Scientist: What does the binder cover on this target?

Colleague: The target is a pentapeptide repeat-containing protein from Emiliania huxleyi, possibly just one domain of it. The 66-residue minibinder lies across its loops, where greasy leucines, isoleucine and alanines sit among charged and amide side chains. Everything here, from the structures to each gain, loss or tie, is a computational estimate, not a measurement.

Scientist: These are the sequences I mean.

Target: APVKTCPCCASVGPGVELALVCPQNDLYNADLRNANLEGAILEDVNLACAVFDGAQLKGAEFKNARGAAVSFRNAKMENAQVGETSFTSPDFTGAHIRAASFELTVSPGAIFDGANIDGTDFKSASLDRASWKG
Starting binder, the first reference: MIKFEKKYKPYQIVYDSEDGNEQLLIFKDRNGKEMALYLRKDSKGRKLAFPLPRDDPKVLEVLANS

Predicted complex (target, then binder):
């Protein structure tokens, strides 16, 4: 099945609000460039192909987020909590990720080219084939 | 030509409660399909963000009551 299929939506009965029964945690392909999401807590979301380029994400939390090809190019992510995520090939080119946490993230192919990673915690992160140019 | 620089903003804040505890954003996916992000603060002040389809009953309720 395509990744866009809501796994729980087909099982709800008449008169049941889908948002209350089927957590709508799907941001597949979302275009949130330059959005102000400072401090936002995005729990258990599918972020495959989503774009946060230039977004304000200072202090944001991505609890159990997942997805391939998520873009954070030039995002402002100081103090962001990105740990325990599963982002395949995420793009943090030029991102401001000072003092962030990537603890226990599984992010093969991550691109940190030109990113500001000062003070960022990568404890137990799995970053196979990551790029750090610049 | 004198132009202010305008950043691309694919989203619109369509609801912002008076107490600052709720916000609804309407935005598009990369193919132009409308989507929503509903944000609310919990009792501890944390800003929880809930992705919702544009036609979700909660989205429609918020818009109808604003």
């Amino acid at each position: 099945a395509p990744v866009k299929t809501c796994p729980c939506c087909a099982s709800v009965g008449p008169g049941v609000e889908l948002a209350l029964v089927c957590p709508q945690n799907d941001l597949y392909n979302a275009d949130l460039r330059n959005a102000n999401l400072e401090g936002a807590i995005l729990e258990d979301v599918n972020l495959a192909c989503a774009v946060f380029d230039g977004a304000q994400l200072k202090g944001a939390e991505f609890k159990n987020a997942r997805g391939a090809a998520v873009s954070f190019r030039n995002a402002k992510m100081e103090n962001a909590q990105v740990g325990e995520t599963s982002f395949t090939s995420p793009d943090f080119t030029g991102a401001h990720i000072r003092a962030a946490s990537f603890e226990l993230t599984v992010s093969p192919g991550a691109i940190f080219d030109g990113a500001n990673i000062d003070g960022t915690d990568f404890k137990s992160a799995s970053l196979d084939r990551a790029s750090w140019k610049g | 030509m004198i132009k202010f620089e305008k950043k691309y903003k694919p989203y619109q804040i369509v609801y912002d409660s008076e107490d600052g505890n709720e916000q609804l954003l309407i935005f598009k996916d990369r193919n132009g399909k409308e989507m929503a992000l509903y944000l609310r603060k919990d009792s501890k002040g944390r800003k929880l963000a809930f992705p919702l389809p544009r036609d979700d009953p909660k989205v429609l309720e918020v818009l109808a009551n604003s």

Scientist: Start on binder strand 3, with p.Phe27Leu and p.Lys28Gln together. How does the pair fare?

Colleague: It is predicted to bind about as well as the reference, which stays. Phe27 packs on the target's Leu27, Ala30 and Leu32; Leu27 in the binder keeps only Leu32. Position 28 pairs with the target's Asp31 backbone to backbone, and Gln28 still does. Probably the smaller side chain is tolerated because it is still greasy.

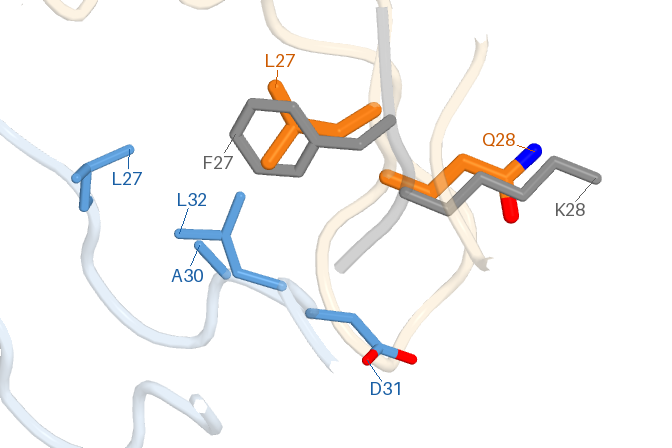
Close-up of p.Phe27Leu and p.Lys28Gln, with old side chains gray, new ones orange, and the target's Leu27, Ala30, Asp31 and Leu32 blue. Here and below, any dashes link polar atoms that lie close in one sampled model; the text follows the consensus of the predictions, so the two can differ.

Scientist: Next, p.Asp29Glu at the end of that strand and p.Arg30Lys in the loop after it. Both keep their charge.

Colleague: Even so, the calculation disfavors the pair, and the reference stays. Asp29 packs on the target's Asn29. Arg30 packs on Asn29 and Val51, and its side chain hydrogen-bonds to the backbone of Cys49. The variant's pose is too uncertain to read new contacts. Perhaps lysine cannot replace arginine's larger, flatter polar group, but the mutations came together.

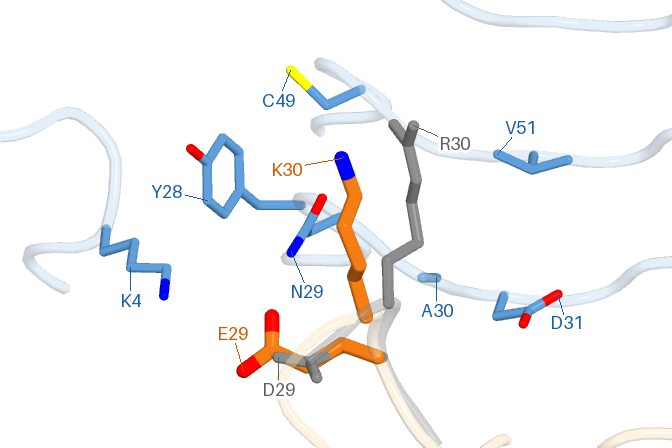
Close-up of p.Arg30Lys and p.Asp29Glu, laid onto the earlier design's pose, near the target's Asn29, Cys49 and Val51.

Scientist: What about p.Asp29Ile, with p.Asp56Tyr in a distant loop?

Colleague: This round is predicted to bind worse, so the reference is unchanged. Asp29 touches the target's Asn29, while Asp56 has no steady contact to lose. One likely factor is that isoleucine offers nothing polar to that asparagine, though the uncertain pose leaves this open.

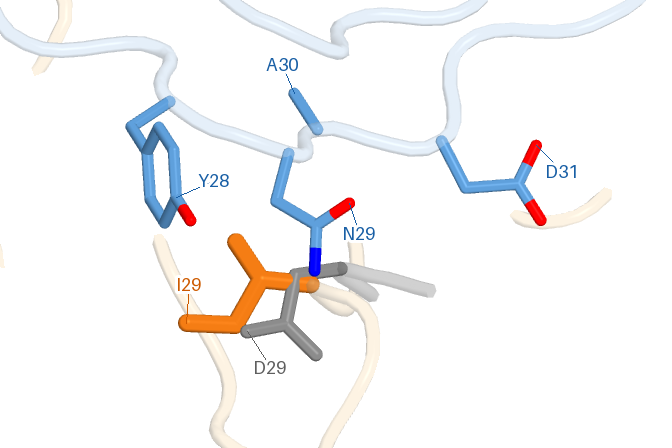
Close-up of p.Asp29Ile beside the target's Tyr28, Asn29, Ala30 and Asp31.

Scientist: Back to position 27: p.Phe27Tyr, with p.Lys9Ala in the loop near the start of the chain.

Colleague: Binding is predicted to be impaired by a wide margin, and the pair is dropped. Phe27 sits against the target's Leu27, Ala30 and Leu32; Lys9 only grazes Arg33. Tyrosine's added hydroxyl may be poorly suited to such a greasy spot. No trustworthy new contacts emerge to confirm that.

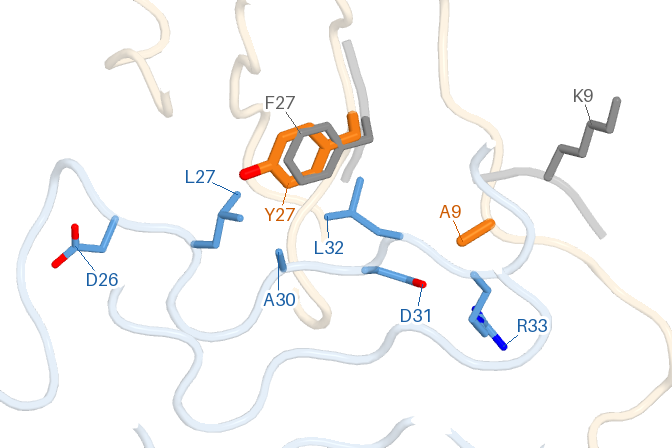
Close-up of p.Phe27Tyr and p.Lys9Ala, with the target's Leu27, Ala30, Leu32 and Arg33 among the residues drawn.

Scientist: Does p.Phe27Tyr do any better with p.Tyr11Phe and p.Arg46Tyr?

Colleague: No, the calculation strongly disfavors this trio too, and the reference holds. Tyr11 packs on the target's Ala35, and Arg46 packs on Ile41 despite the like charge of Lys63 nearby. The model gives no dependable replacement contacts. The polar hydroxyl at position 27 is again a plausible cause, but three mutations share the loss.

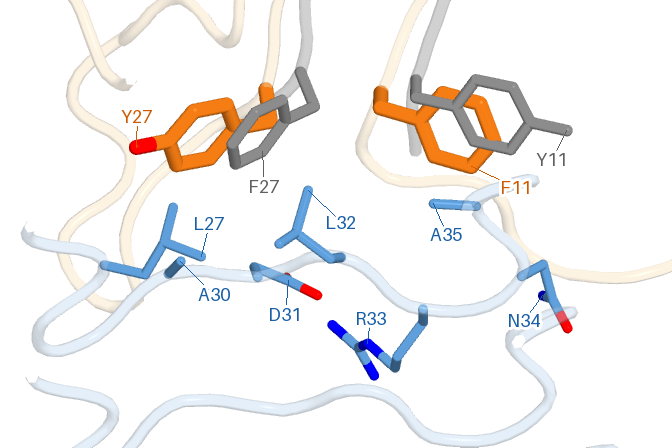
Close-up of p.Phe27Tyr and p.Tyr11Phe near the target's Leu27, Ala30, Leu32 and Ala35.

Scientist: Now p.Tyr8Ser on strand 1 and p.Leu25Tyr on strand 3.

Colleague: Predicted binding is worse, and the reference remains. Tyr8 hydrogen-bonds to the target's Asp31 and Arg33, packs on Arg33, and makes a backbone hydrogen bond to Asn34. Ser8 is left just brushing Asn34. Tyr25 gains packing on Asn36 and Leu37 and a hydrogen bond to the backbone of Asn36. Those gains apparently don't repay what the much smaller serine gives up.

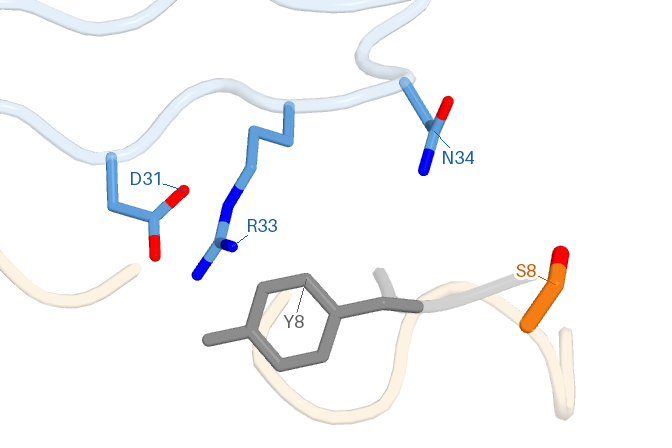
Close-up of p.Tyr8Ser with the target's Asp31, Arg33 and Asn34.

Scientist: And p.Tyr8Glu, joined by p.Lys7Gln and, on strand 5, p.Pro51Ile?

Colleague: That trio is predicted to impair binding severely, so it goes no further. In this reference Tyr8 holds Asp31 and Arg33 of the target, and Pro51 packs on Asn25, Leu27 and Val45. Lys7 has no steady contact. Glutamate's negative charge may sit badly near Asp31, but the pose is unclear and Pro51 changed as well.

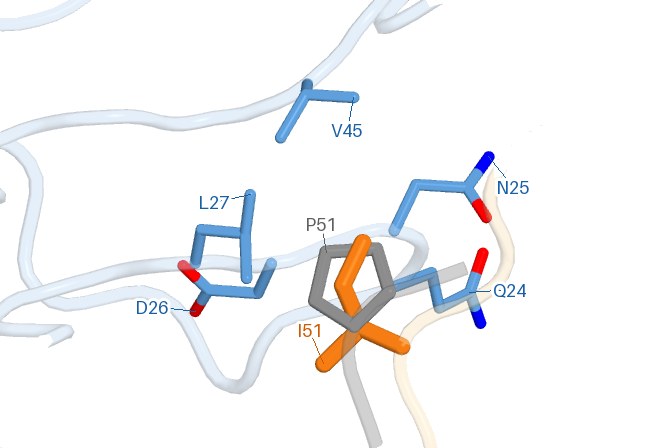
Close-up of p.Pro51Ile near the target's Asn25, Leu27 and Val45.

Scientist: Staying on strand 5, try p.Lys47Ile with p.Leu52Tyr.

Colleague: The calculation disfavors it, and the reference stays. The side chain of Lys47 hydrogen-bonds to the backbone of the target's Glu38 and packs on Ala40, while its backbone pairs with Ile41. Leu52 has no steady contact. Isoleucine cannot make that side-chain hydrogen bond, which probably contributes, though the variant's own contacts can't be read reliably.

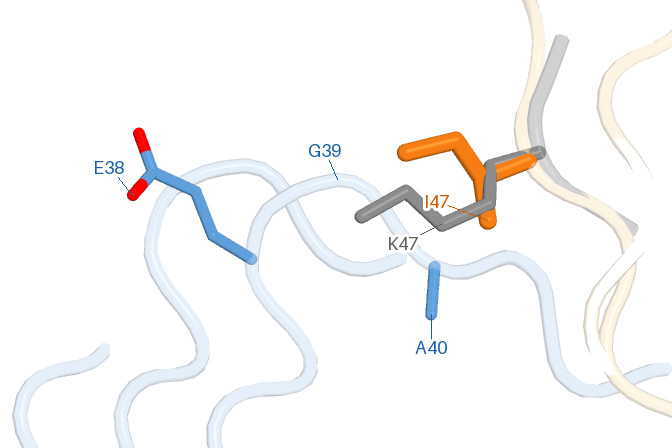
Close-up of p.Lys47Ile beside the target's Glu38, Gly39 and Ala40.

Scientist: How about p.Tyr11Trp with p.Phe27Arg?

Colleague: Much worse binding is predicted, and neither mutation is kept. Phe27 is the one packed against the target's Leu27, Ala30 and Leu32; Tyr11 rests on Ala35. Putting a positive charge among those greasy residues is the likelier problem, although no clear pose shows where Arg27 goes.

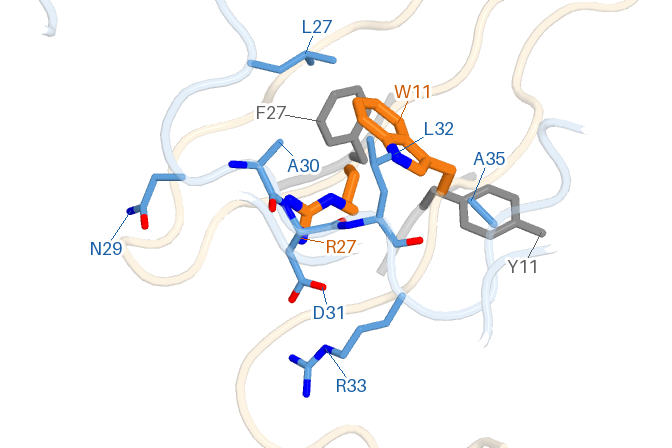
Close-up of p.Phe27Arg and p.Tyr11Trp, laid onto the earlier design's pose, near the target's Leu27, Ala30, Leu32 and Ala35.

Scientist: Then three greasy swaps: p.Leu25Ala, p.Leu48Val and p.Pro51Met.

Colleague: Together they are predicted to bind far worse, leaving the reference in place. Leu25 only skims the target's Leu37, Leu48 packs on Ile41, and Pro51 covers Asn25, Leu27 and Val45. All three replacements stay nonpolar, so polarity isn't the issue. Shape or size may be, but the uncertain pose doesn't say at which position.

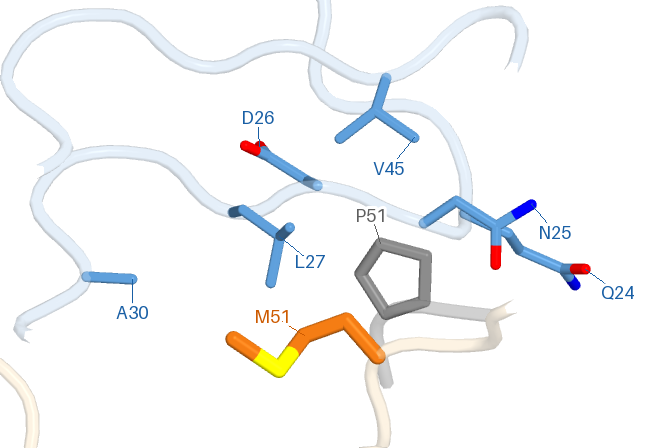
Close-up of p.Pro51Met near the target's Asn25, Leu27 and Val45.

Scientist: What of p.Tyr11Leu, p.Asn31Gln and p.Ala49Ser?

Colleague: This is another large predicted loss, and the reference stands. Tyr11 packs on the target's Ala35, and Asn31 lightly touches Asn29. Ala49 packs on Leu42 and pairs with Ile41 through its backbone. Serine brings a polar group to a greasy contact, and leucine removes an aromatic ring; either could hurt, and nothing separates them.

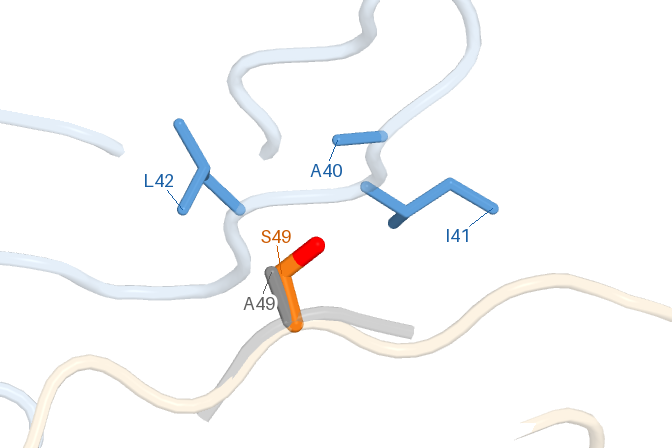
Close-up of p.Ala49Ser, laid onto the earlier design's pose, with the target's Ala40, Ile41 and Leu42.

Scientist: Position 31 again, as p.Asn31Asp, with p.Ile13Thr on strand 2 and p.Val62Ile in the helix.

Colleague: Here binding is predicted to improve by a large margin, and all three mutations carry forward as the new reference. Asp31 gains a hydrogen bond to the target's Asn29, where asparagine had only grazed it. Nearby, Tyr11 shifts from Ala35 to Arg33 and Asn34, and Gln12 hydrogen-bonds to the backbone of Arg33. Positions 13 and 62 touch nothing before or after. The acidic side chain beside an amide is a reasonable explanation, but not an isolated one.

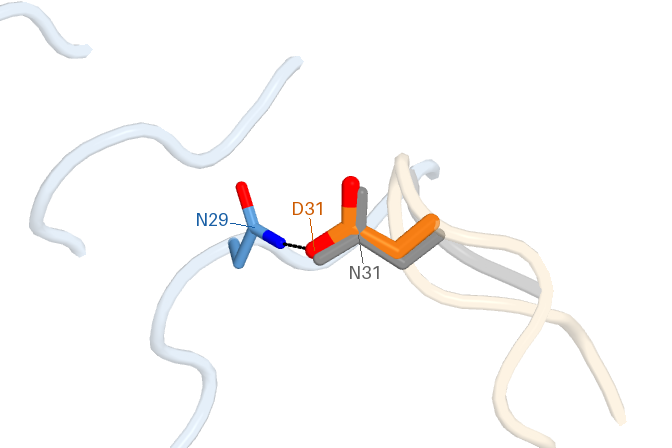
Close-up of p.Asn31Asp beside the target's Asn29.

Scientist: On that new reference, p.Tyr8Glu returns, now with p.Glu18Asp in a loop.

Colleague: The calculation favors this pair, which becomes the reference. In the preceding reference Tyr8 no longer has a steady contact with the target, so Glu8 has none to break. Position 18 makes none either way. Arg30 gains packing on the target's Val3, and Tyr11 lets go of Asn34. These contacts don't really explain the improvement.

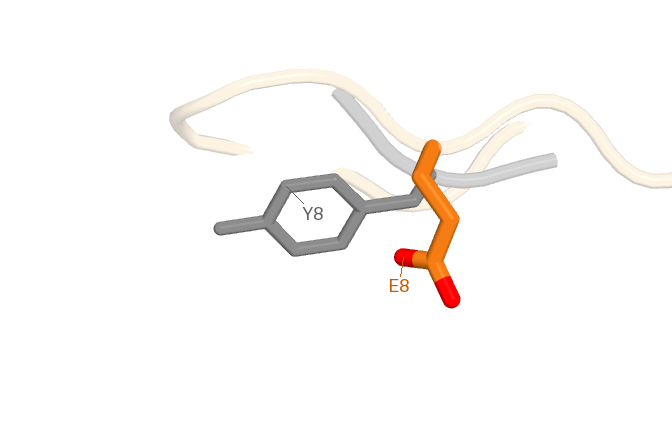
Close-up of p.Tyr8Glu, with no target residue close enough to be drawn.

Scientist: Can larger side chains add contact? Take p.Asp29Gln, p.Lys47Phe and p.Ala49Trp.

Colleague: Binding is predicted to be far worse, despite added contact, so the reference is kept. Trp49 spreads over the target's Leu27, Leu37, Ala40, Ile41, Leu42 and Phe52. Gln29 still packs on Asn29 and bonds to the backbone of Tyr28. But Phe47 loses the side-chain hydrogen bond to Glu38's backbone, Asp31 loses Asn29, and Arg30 loses Val3. Perhaps the bulk costs more polar contact than it repays.

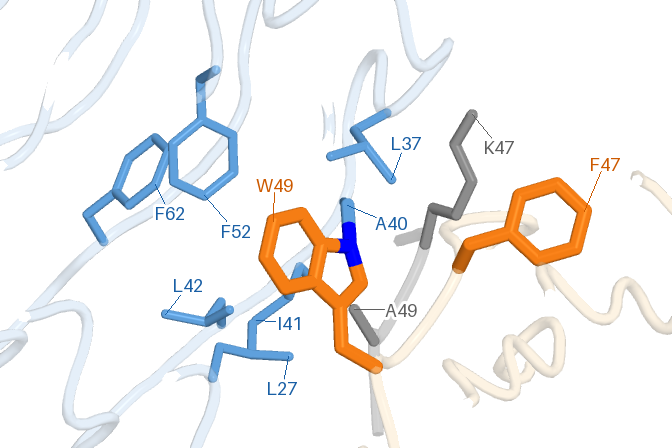
Close-up of p.Ala49Trp and p.Lys47Phe near the target's Leu37, Ala40, Ile41, Leu42 and Phe52.

Scientist: And p.Tyr11Lys with p.Met35Arg on strand 4?

Colleague: This pair is predicted to bind worse and is set aside. Tyr11 packs on the target's Arg33, whereas Lys11 brings a like charge close to it. Met35 packs on Leu27 and Ala30; Arg35 instead hydrogen-bonds to the backbones of Asp26 and Tyr28. Repulsion at Arg33 and lost greasy packing are both plausible causes.

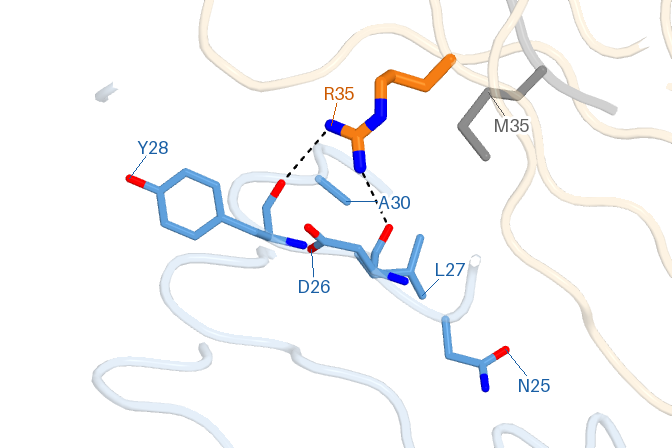
Close-up of p.Met35Arg near the target's Asp26, Leu27, Tyr28 and Ala30.

Scientist: Finally for strand 5, p.Leu48Phe with p.Ala49Tyr.

Colleague: Worse again, by the prediction, so the reference is unchanged. Phe48 keeps the target's Ile41 and adds Glu43. Tyr49 keeps Leu42 and the backbone pairing with Ile41, and adds Leu37 and Ala40. The only listed loss is Arg30's packing on Val3, so the contacts leave the result largely unexplained.

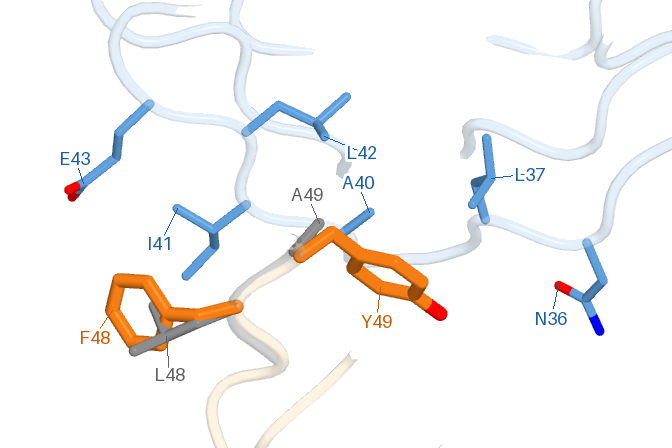
Close-up of p.Ala49Tyr and p.Leu48Phe near the target's Leu37, Ala40, Ile41, Leu42 and Glu43.

Scientist: So which design ends up on top?

Colleague: The one carrying p.Tyr8Glu, p.Ile13Thr, p.Glu18Asp, p.Asn31Asp and p.Val62Ile, predicted to bind far better than the start.

Final binder: MIKFEKKEKPYQTVYDSDDGNEQLLIFKDRDGKEMALYLRKDSKGRKLAFPLPRDDPKVLEILANS

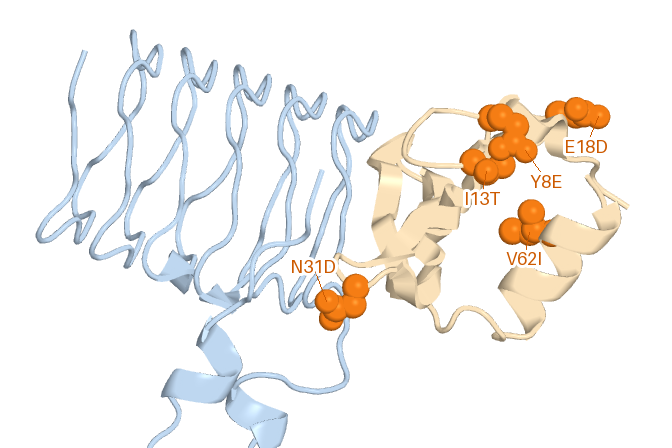
The whole final complex, with the target pale blue, the binder pale orange, and the side chains that differ from the start as orange spheres.

Scientist: What does this target want from a binder?

Colleague: The predictions favor a greasy side chain at position 27, against the target's Ala30 and Leu32: leucine roughly matches phenylalanine, while every set containing tyrosine or arginine there does much worse. Met35 also suits the greasy patch by Leu27 and Ala30.

Around the target's Asn29, they favor polar side chains: Asp29, Arg30, which also reaches Cys49's backbone, and Asp31. On strand 5, they favor keeping Lys47 for Glu38's backbone, Leu48 on Ile41, small Ala49 by Leu42, and Pro51 by Leu27 and Val45. Tyr11 is best left aromatic and uncharged beside Arg33, though phenylalanine and tryptophan also sat in losing sets.

What to avoid is charge in the greasy patch, positive charge near Arg33, and bulk at position 49, even when it adds contact. Most of these mutations were tried in company, so each lesson is a lead, not a proven cause. Position 8 shows why: glutamate sits in a losing set on one reference and a winning pair on another.